# Fitting a nanobody to a Gp49-like protein

How does a binder grip a surface where oily side chains lie among charged ones? Burying nonpolar groups is favorable, but burying a charge is costly unless a partner replaces its water. Our target, a Gp49-like PF05973 family protein from Selenomonas, poses this problem at a largely helical site rich in acidic residues.

Target sequence: MNPVYEILMTEEVDDYIASLDEHAMTNKEAKQQLKRLYYQLELLEQLGTRAPKKICRYLRDDLWELRPGDDRIIFFVWQNGTIVLLHTFSKKSQKTPVQEIRTALRKKQQWEKDFSSR

Starting nanobody (VHH), 118 residues: QVQLQESGGGLVQAGGSLRLSCAASGYTLSIHPVGWYRQAPGKEREFVAAISPKGATNYADSVKGRFTISRDNAKNTVYLQMNSLKPEDTAVYYCAALSYITGEWSYWGQGTQVTVSS

Predicted complex (target, then binder):
């Protein structure tokens, strides 16, 4: 019996999901994106970074990216059993821009500072 | 281990109110739809209410206007406020969480008894 990962998120990622939820009431594409996102988040709950490569890809510096449709969510595994969703952006090219990675690293450092476990 | 746990059931006179709680441990409710079902003796389990991760609600016709489902994601808890209770609301009430992977209600609590007397 494998442990289930807990999913936590920054305010930015929470706001992104809330915006999709609001739009999904009247927009078919937003509804499909929301369903795709929750499917992928549940796979992260079950598998963590062992989720299929189509959904979850390693970047660098202990950062990973979740790939819901044309959007990306950068996350890291924080303390055994917890995944933290840090930063989201719309994919404009195949390669993740360095600035998005830098932003995610700053948010990771801030998360660790704010929620240090001792 | 993942577990849903209902509380708040009991005996109440017709016209009264109860608030049920569904709390999860080892599982993140905030990314899952949560629903309440009920089962009276000799009857099939029936849908009562459901709430999406971001707060959209759906109710069975028999409880609309009397019951309110809500969620507090910070406490990892979903509530069912039951007002204007009737003897026909007597049942064991179950909370459940939806899996986007299976498309089905995959986690269930053990249930809490609600008894409405005349």
């Amino acid at each position: 019996m494998n442990p289930v990962y807990e999913i936590l998120m920054t305010e930015e990622v929470d706001d992104y999901i809330a915006s999709l939820d609001e739009h999904a009431m009247t927009n078919k594409e937003a509804k499909q994106q929301l369903k795709r996102l929750y499917y992928q988040l549940e796979l992260l709950e079950q598998l963590g970074t062992r989720a299929p490569k189509k959904i979850c890809r390693y970047l660098r510096d202990d950062l990973w990216e979740l790939r819901p449709g044309d959007d990306r969510i950068i996350f890291f595994v924080w303390q055994n059993g917890t995944i933290v969703l840090l930063h989201t952006f719309s994919k404009k090219s195949q390669k993740t821009p360095v600035q998005e990675i830098r932003t995610a690293l700053r948010k990771k450092q801030q998360w660790e500072k704010d929620f240090s476990s001792r | 281990q993942v577990q849903l746990q209902e509380s708040g059931g009991g005996l109440v006179q017709a016209g009264g109110s109860l608030r049920l709680s569904c709390a999860a441990s080892g599982y993140t409710l905030s990314i899952h739809p949560v629903g309440w079902y009920r089962q009276a003796p000799g009857k099939e389990r029936e849908f009562v209410a459901a709430i999406s991760p971001k707060g959209a609600t759906n109710y069975a016709d028999s409880v609309k206007g009397r019951f309110t489902i809500s969620r507090d994601n910070a406490k990892n808890t979903v509530y069912l406020q039951m007002n204007s209770l009737k003897p026909e609301d007597t049942a064991v009430y179950y909370c459940a969480a939806l899996s986007y992977i299976t498309g089905e209600w995959s986690y269930w609590g053990q249930g809490t008894q609600v008894t409405v007397s005349s």

Every structure and outcome here is computed rather than measured. Numbering runs sequentially along each chain, not by an antibody scheme. All mutations are in the binder, whose binding loops are CDR1, CDR2 and CDR3.

## Y27P+P53V

Problem: Does Y27P+P53V strengthen the binder's hold on the target?

Solution: No, predicted binding gets much weaker. In the starting design, Y27 in CDR1 grazes target E45, and P53 in CDR2 rests against target Y38. The mutant has no reliable placement. Moving prolines may disturb both loops, but we cannot separate the effects. We keep the starting design.

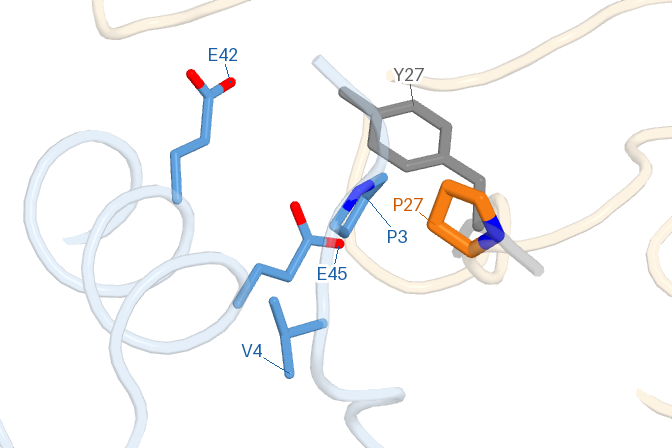
Y27P near target P3, V4, E42 and E45, with the old side chain gray, the new one orange and target residues blue. Only one of the repeated predictions is pictured each time, with dashes for its possible hydrogen bonds; a bond that most other predictions lack is treated as absent in the text.

## Y100W

Problem: Could Y100W give the binder a tighter hold?

Solution: Yes, a tighter hold is predicted. In CDR3, Y100 lies against target Y38 and Y39, while its backbone hydrogen-bonds to target E42. Tryptophan keeps that bond and the Y38 contact but loses Y39. Its broader ring may fit better, though the contacts alone do not explain the gain. We carry Y100W forward.

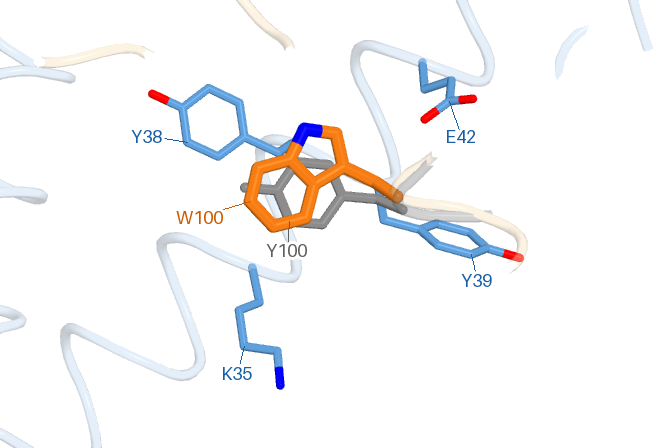
Y100W beside target K35, Y38, Y39 and E42.

## S99N+Y107P

Problem: Can you tell me how binding shifts, if at all, with S99N+Y107P?

Solution: Predicted binding shifts sharply downward. In CDR3, S99 hydrogen-bonds to target E42, while Y107 bonds to the backbone of target M1 and touches target P3. Replacing both leaves no dependable bound structure, and either mutation could be responsible. We keep neither.

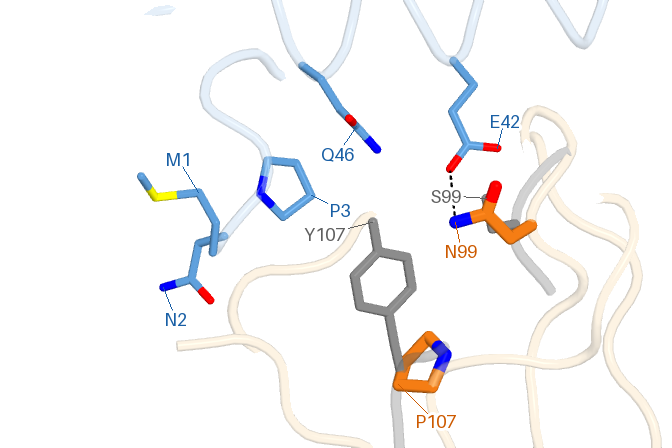
S99N+Y107P with target M1, P3, E42 and Q46.

## I101E

Problem: Imagine changing the best design so far only by I101E. How would its affinity compare?

Solution: Predicted affinity is far lower. I101 in CDR3 nestles against target Y39, E42 and L43, with a backbone hydrogen bond to E42. The mutant cannot be placed confidently, plausibly because glutamate brings negative charge into a partly oily patch beside another acid. I101 stays.

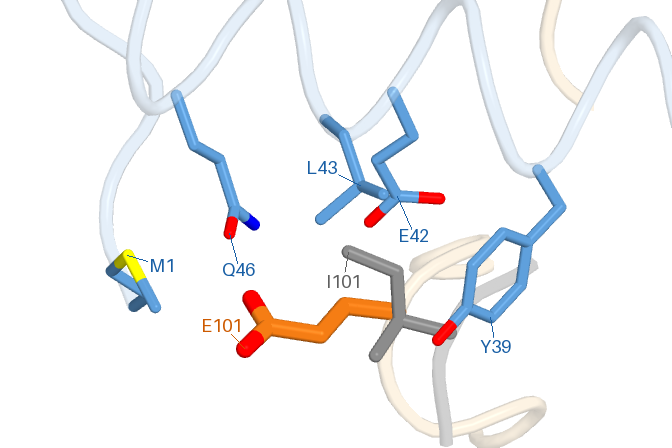
I101E, laid onto the earlier design's pose, near target Y39, E42 and L43.

## W100F

Problem: Does W100F strengthen binding?

Solution: No, computed binding gets much weaker. Phenylalanine preserves tryptophan's contact with target Y38 and backbone bond to target E42, and even regains target Y39. These contacts leave the loss unexplained, but an aromatic ring alone is apparently insufficient. W100 stays.

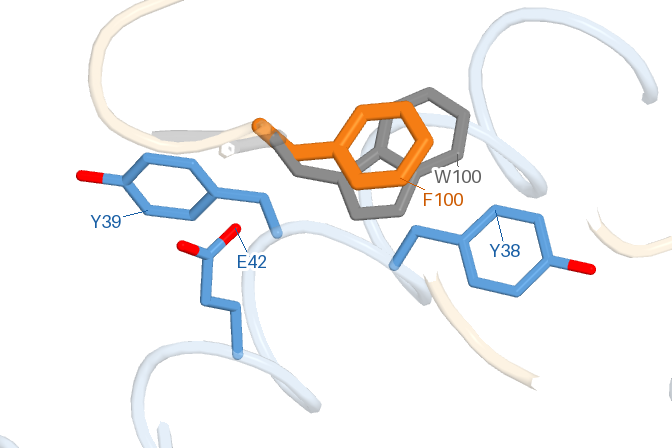
W100F beside target Y38, Y39 and E42.

## G26P+L98V

Problem: Could G26P+L98V tighten the hold?

Solution: No, the modelled hold is looser. In CDR1, G26 only brushes target P3, whereas proline sits against target V4. In CDR3, position 98 skims target E42 with either side chain. Binder Y107 also gains a hydrogen bond to target Q46. The new contacts cannot explain a decline, so loop strain may outweigh them. We drop both mutations.

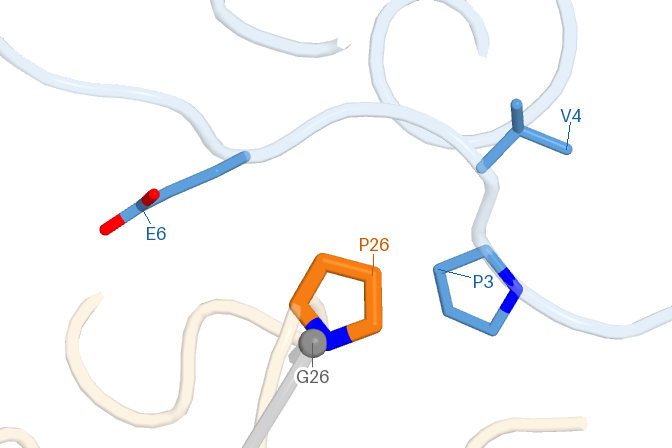
G26P near target P3, V4 and E6.

## S99N

Problem: How does binding shift, if at all, with S99N alone?

Solution: It shifts steeply downward in the prediction. Serine's hydrogen bond to target E42 gives way to an uncertain binding arrangement. Asparagine can also form hydrogen bonds, so the difficulty is probably its size or geometry. This mutation suffices for a large loss without Y107P, and we retain S99.

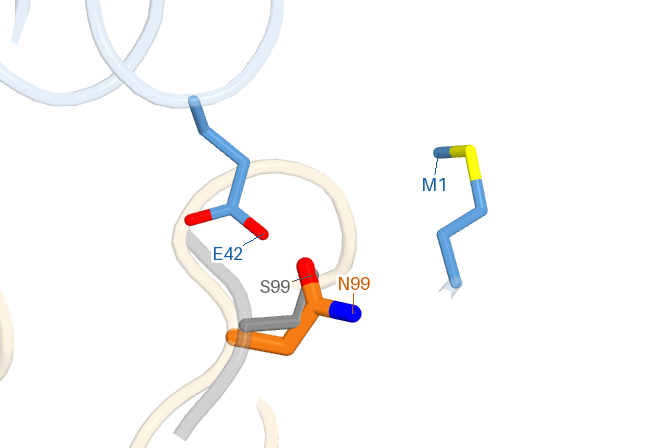
S99N near target M1 and E42.

## S99N+Y107T

Problem: Suppose the best design so far receives S99N+Y107T. How would its affinity compare?

Solution: Expected affinity is far lower. The side chains that contact target E42, M1 and P3 are again replaced, and no convincing complex emerges. Threonine fails to rescue S99N, but we learn little about position 107 itself. Both mutations are discarded.

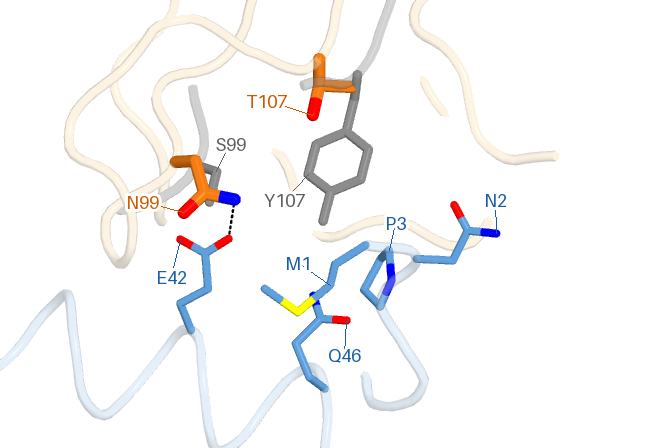
S99N+Y107T with target M1, P3, E42 and Q46.

## K54L

Problem: Does K54L strengthen the binder's grip?

Solution: No, predicted binding weakens greatly. K54 in CDR2 forms a salt bridge with target D14 and lies along target I17, A18 and D21. The leucine mutant has no trustworthy placement. Lysine probably suits this helix because it offers both a hydrocarbon stem and a positive tip, while leucine offers only hydrocarbon. K54 stays.

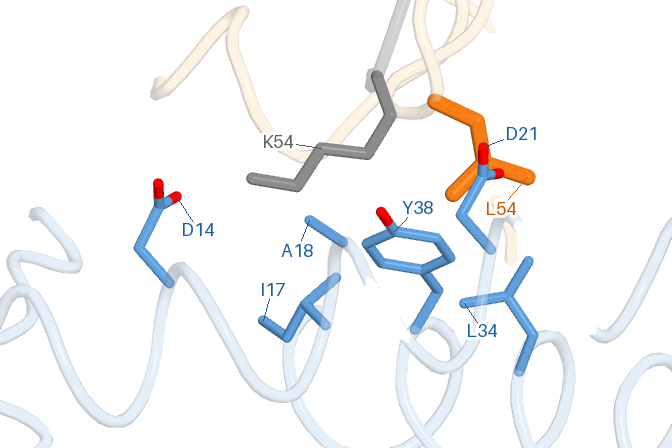
K54L, laid onto the earlier design's pose, near target D14, I17, A18 and D21.

## A56R

Problem: Could A56R give a tighter hold?

Solution: Yes, the computed hold is tighter. A56 in CDR2 makes no lasting contact with the target. Arginine reaches target D21 to form a salt bridge and leans on target M25, so its length and charge seem to extend the interface. We carry A56R forward with Y100W.

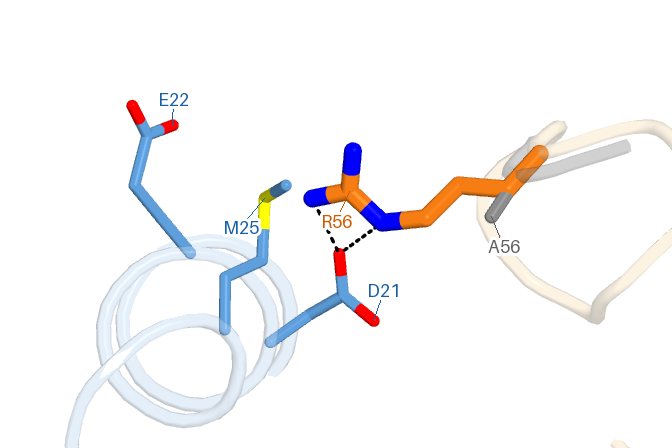
A56R beside target D21, E22 and M25.

## P53F

Problem: Can you say whether binding shifts with P53F, and which way?

Solution: Predicted binding shifts far downward. Phenylalanine keeps proline's contact with target Y38 and adds target M9 and I17, while binder W100 gains packing against target E42. However, binder T28 loses hydrogen bonds to the target's I7 backbone and to E45. The bulky ring may reseat the binder at CDR1's expense. We retain P53.

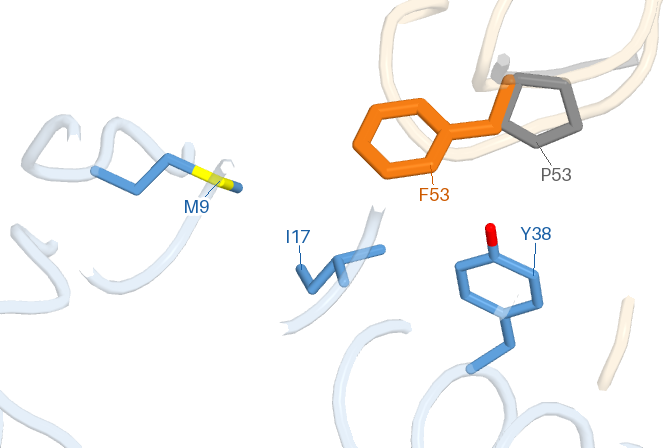
P53F among target M9, I17 and Y38.

## T28Y+S99Y

Problem: Picture the best design so far with T28Y+S99Y. How would its affinity compare?

Solution: Modelled affinity is far lower. T28 in CDR1 hydrogen-bonds to target E45 and the backbone of target I7, and S99 bonds to target E42. With tyrosine at both positions, the binder's placement is unresolved. Crowding at 99 would agree with the S99N result, but this pair does not isolate it. Neither is adopted.

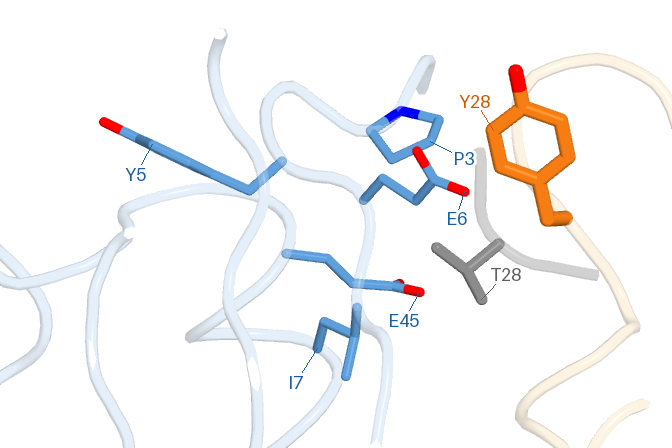
T28Y near target P3, Y5, E6, I7 and E45.

## R56I

Problem: Does R56I strengthen binding to the target?

Solution: No, binding is predicted to weaken. Arginine's salt bridge to target D21 disappears, and isoleucine only grazes D21 and M25. Like alanine, it presumably lacks the reach and charge to engage them well. R56 stays.

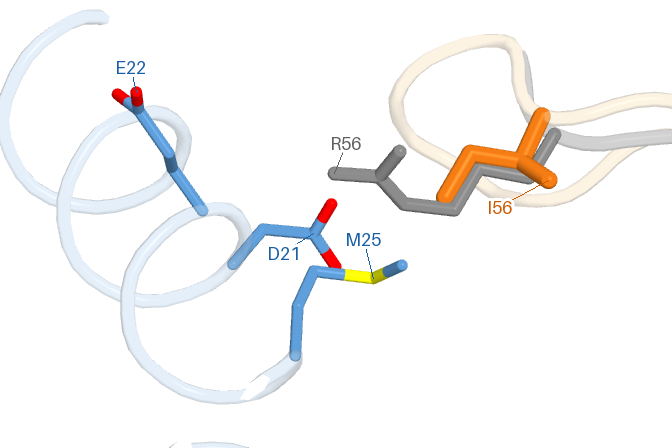
R56I beside target D21, E22 and M25.

## I101R

Problem: Could I101R make the hold tighter?

Solution: No, the predicted hold is much looser. Arginine keeps the target Y39 contact and the backbone bond to target E42, but loses isoleucine's packing against E42 and L43. Since both charges fare poorly here, a compact nonpolar fit probably matters more than complementing the nearby acid. We keep I101.

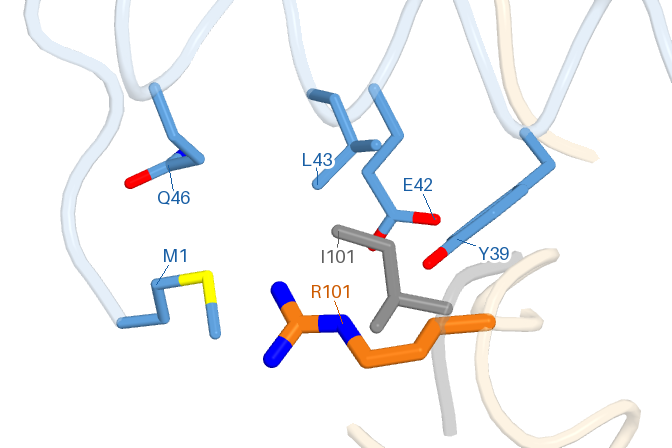
I101R near target Y39, E42, L43 and Q46.

## K54A+W100L

Problem: What shift in binding, if any, would you expect from K54A+W100L?

Solution: Computed binding shifts strongly downward. Alanine removes the charge that pairs with target D14, and leucine removes the ring resting on target Y38. No reliable complex results. Both losses may contribute, in unknown shares, and we keep neither mutation.

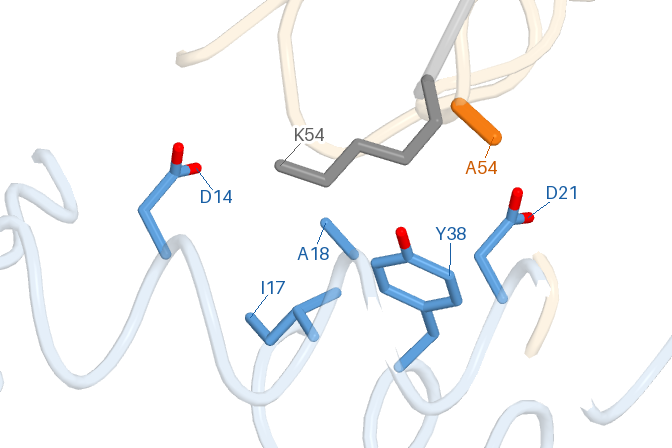
K54A, laid onto the earlier design's pose, near target D14, I17, A18 and D21.

## T28Y+G103D

Problem: Imagine a mutant differing from the best design so far only by T28Y+G103D. How would its affinity compare?

Solution: Predicted affinity is higher. Y28 trades threonine's hydrogen bonds to target I7 and E45 for packing against target Y5 and E6. In CDR3, where G103 has no steady contact, aspartate forms a salt bridge with target K35. Binder I31 and H32 gain packing against target E45, while binder Y27 loses it.

Neither mutation can claim the gain alone. Still, tyrosine is accommodated at 28, which points toward S99Y as the likely trouble in T28Y+S99Y. We carry T28Y+G103D forward.

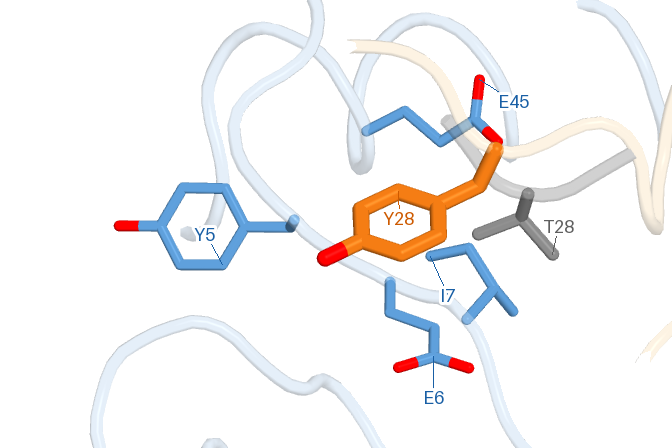
T28Y beside target Y5, E6, I7 and E45.

## T28Y+A56R+Y100W+G103D

The best design overall combines these four mutations. It has a confidently modelled interface and is predicted to bind far better than the starting nanobody.

Final sequence: QVQLQESGGGLVQAGGSLRLSCAASGYYLSIHPVGWYRQAPGKEREFVAAISPKGRTNYADSVKGRFTISRDNAKNTVYLQMNSLKPEDTAVYYCAALSWITDEWSYWGQGTQVTVSS

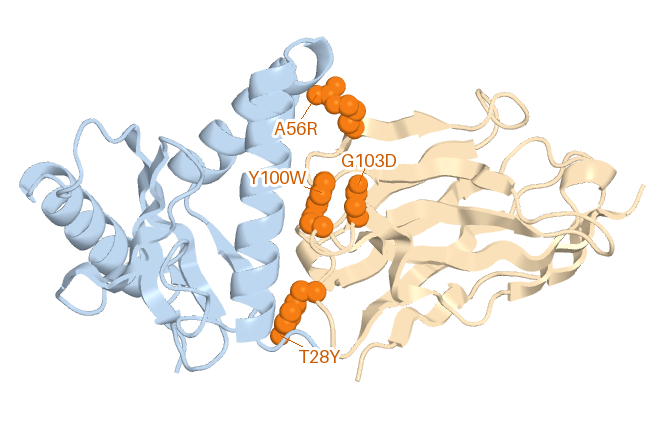
The whole final complex, with the target pale blue, the binder pale orange and the side chains changed by T28Y+A56R+Y100W+G103D as orange spheres.

What, then, does this target want? Around target Y38, Y39, E42 and L43, the predictions favor a closely fitted CDR3: small, hydrogen-bonding serine at 99, broad tryptophan at 100 and nonpolar isoleucine at 101. Binder I31 and H32 cover the same stretch toward target E45, although no mutant tests them.

Around that center, the predictions favor matched charges, with long, positive side chains at binder 54 and 56 reaching target D14 and D21. They also favor, as a pair, aspartate at 103 facing target K35 and tyrosine at 28 against target Y5 and E6.

In the binder, they disfavor charge at 101, enlarging S99, phenylalanine at 53 or 100, and purely nonpolar replacements at 54 or 56. Extra contacts alone do not ensure better predicted binding, so judge each new side chain by what happens across the whole interface.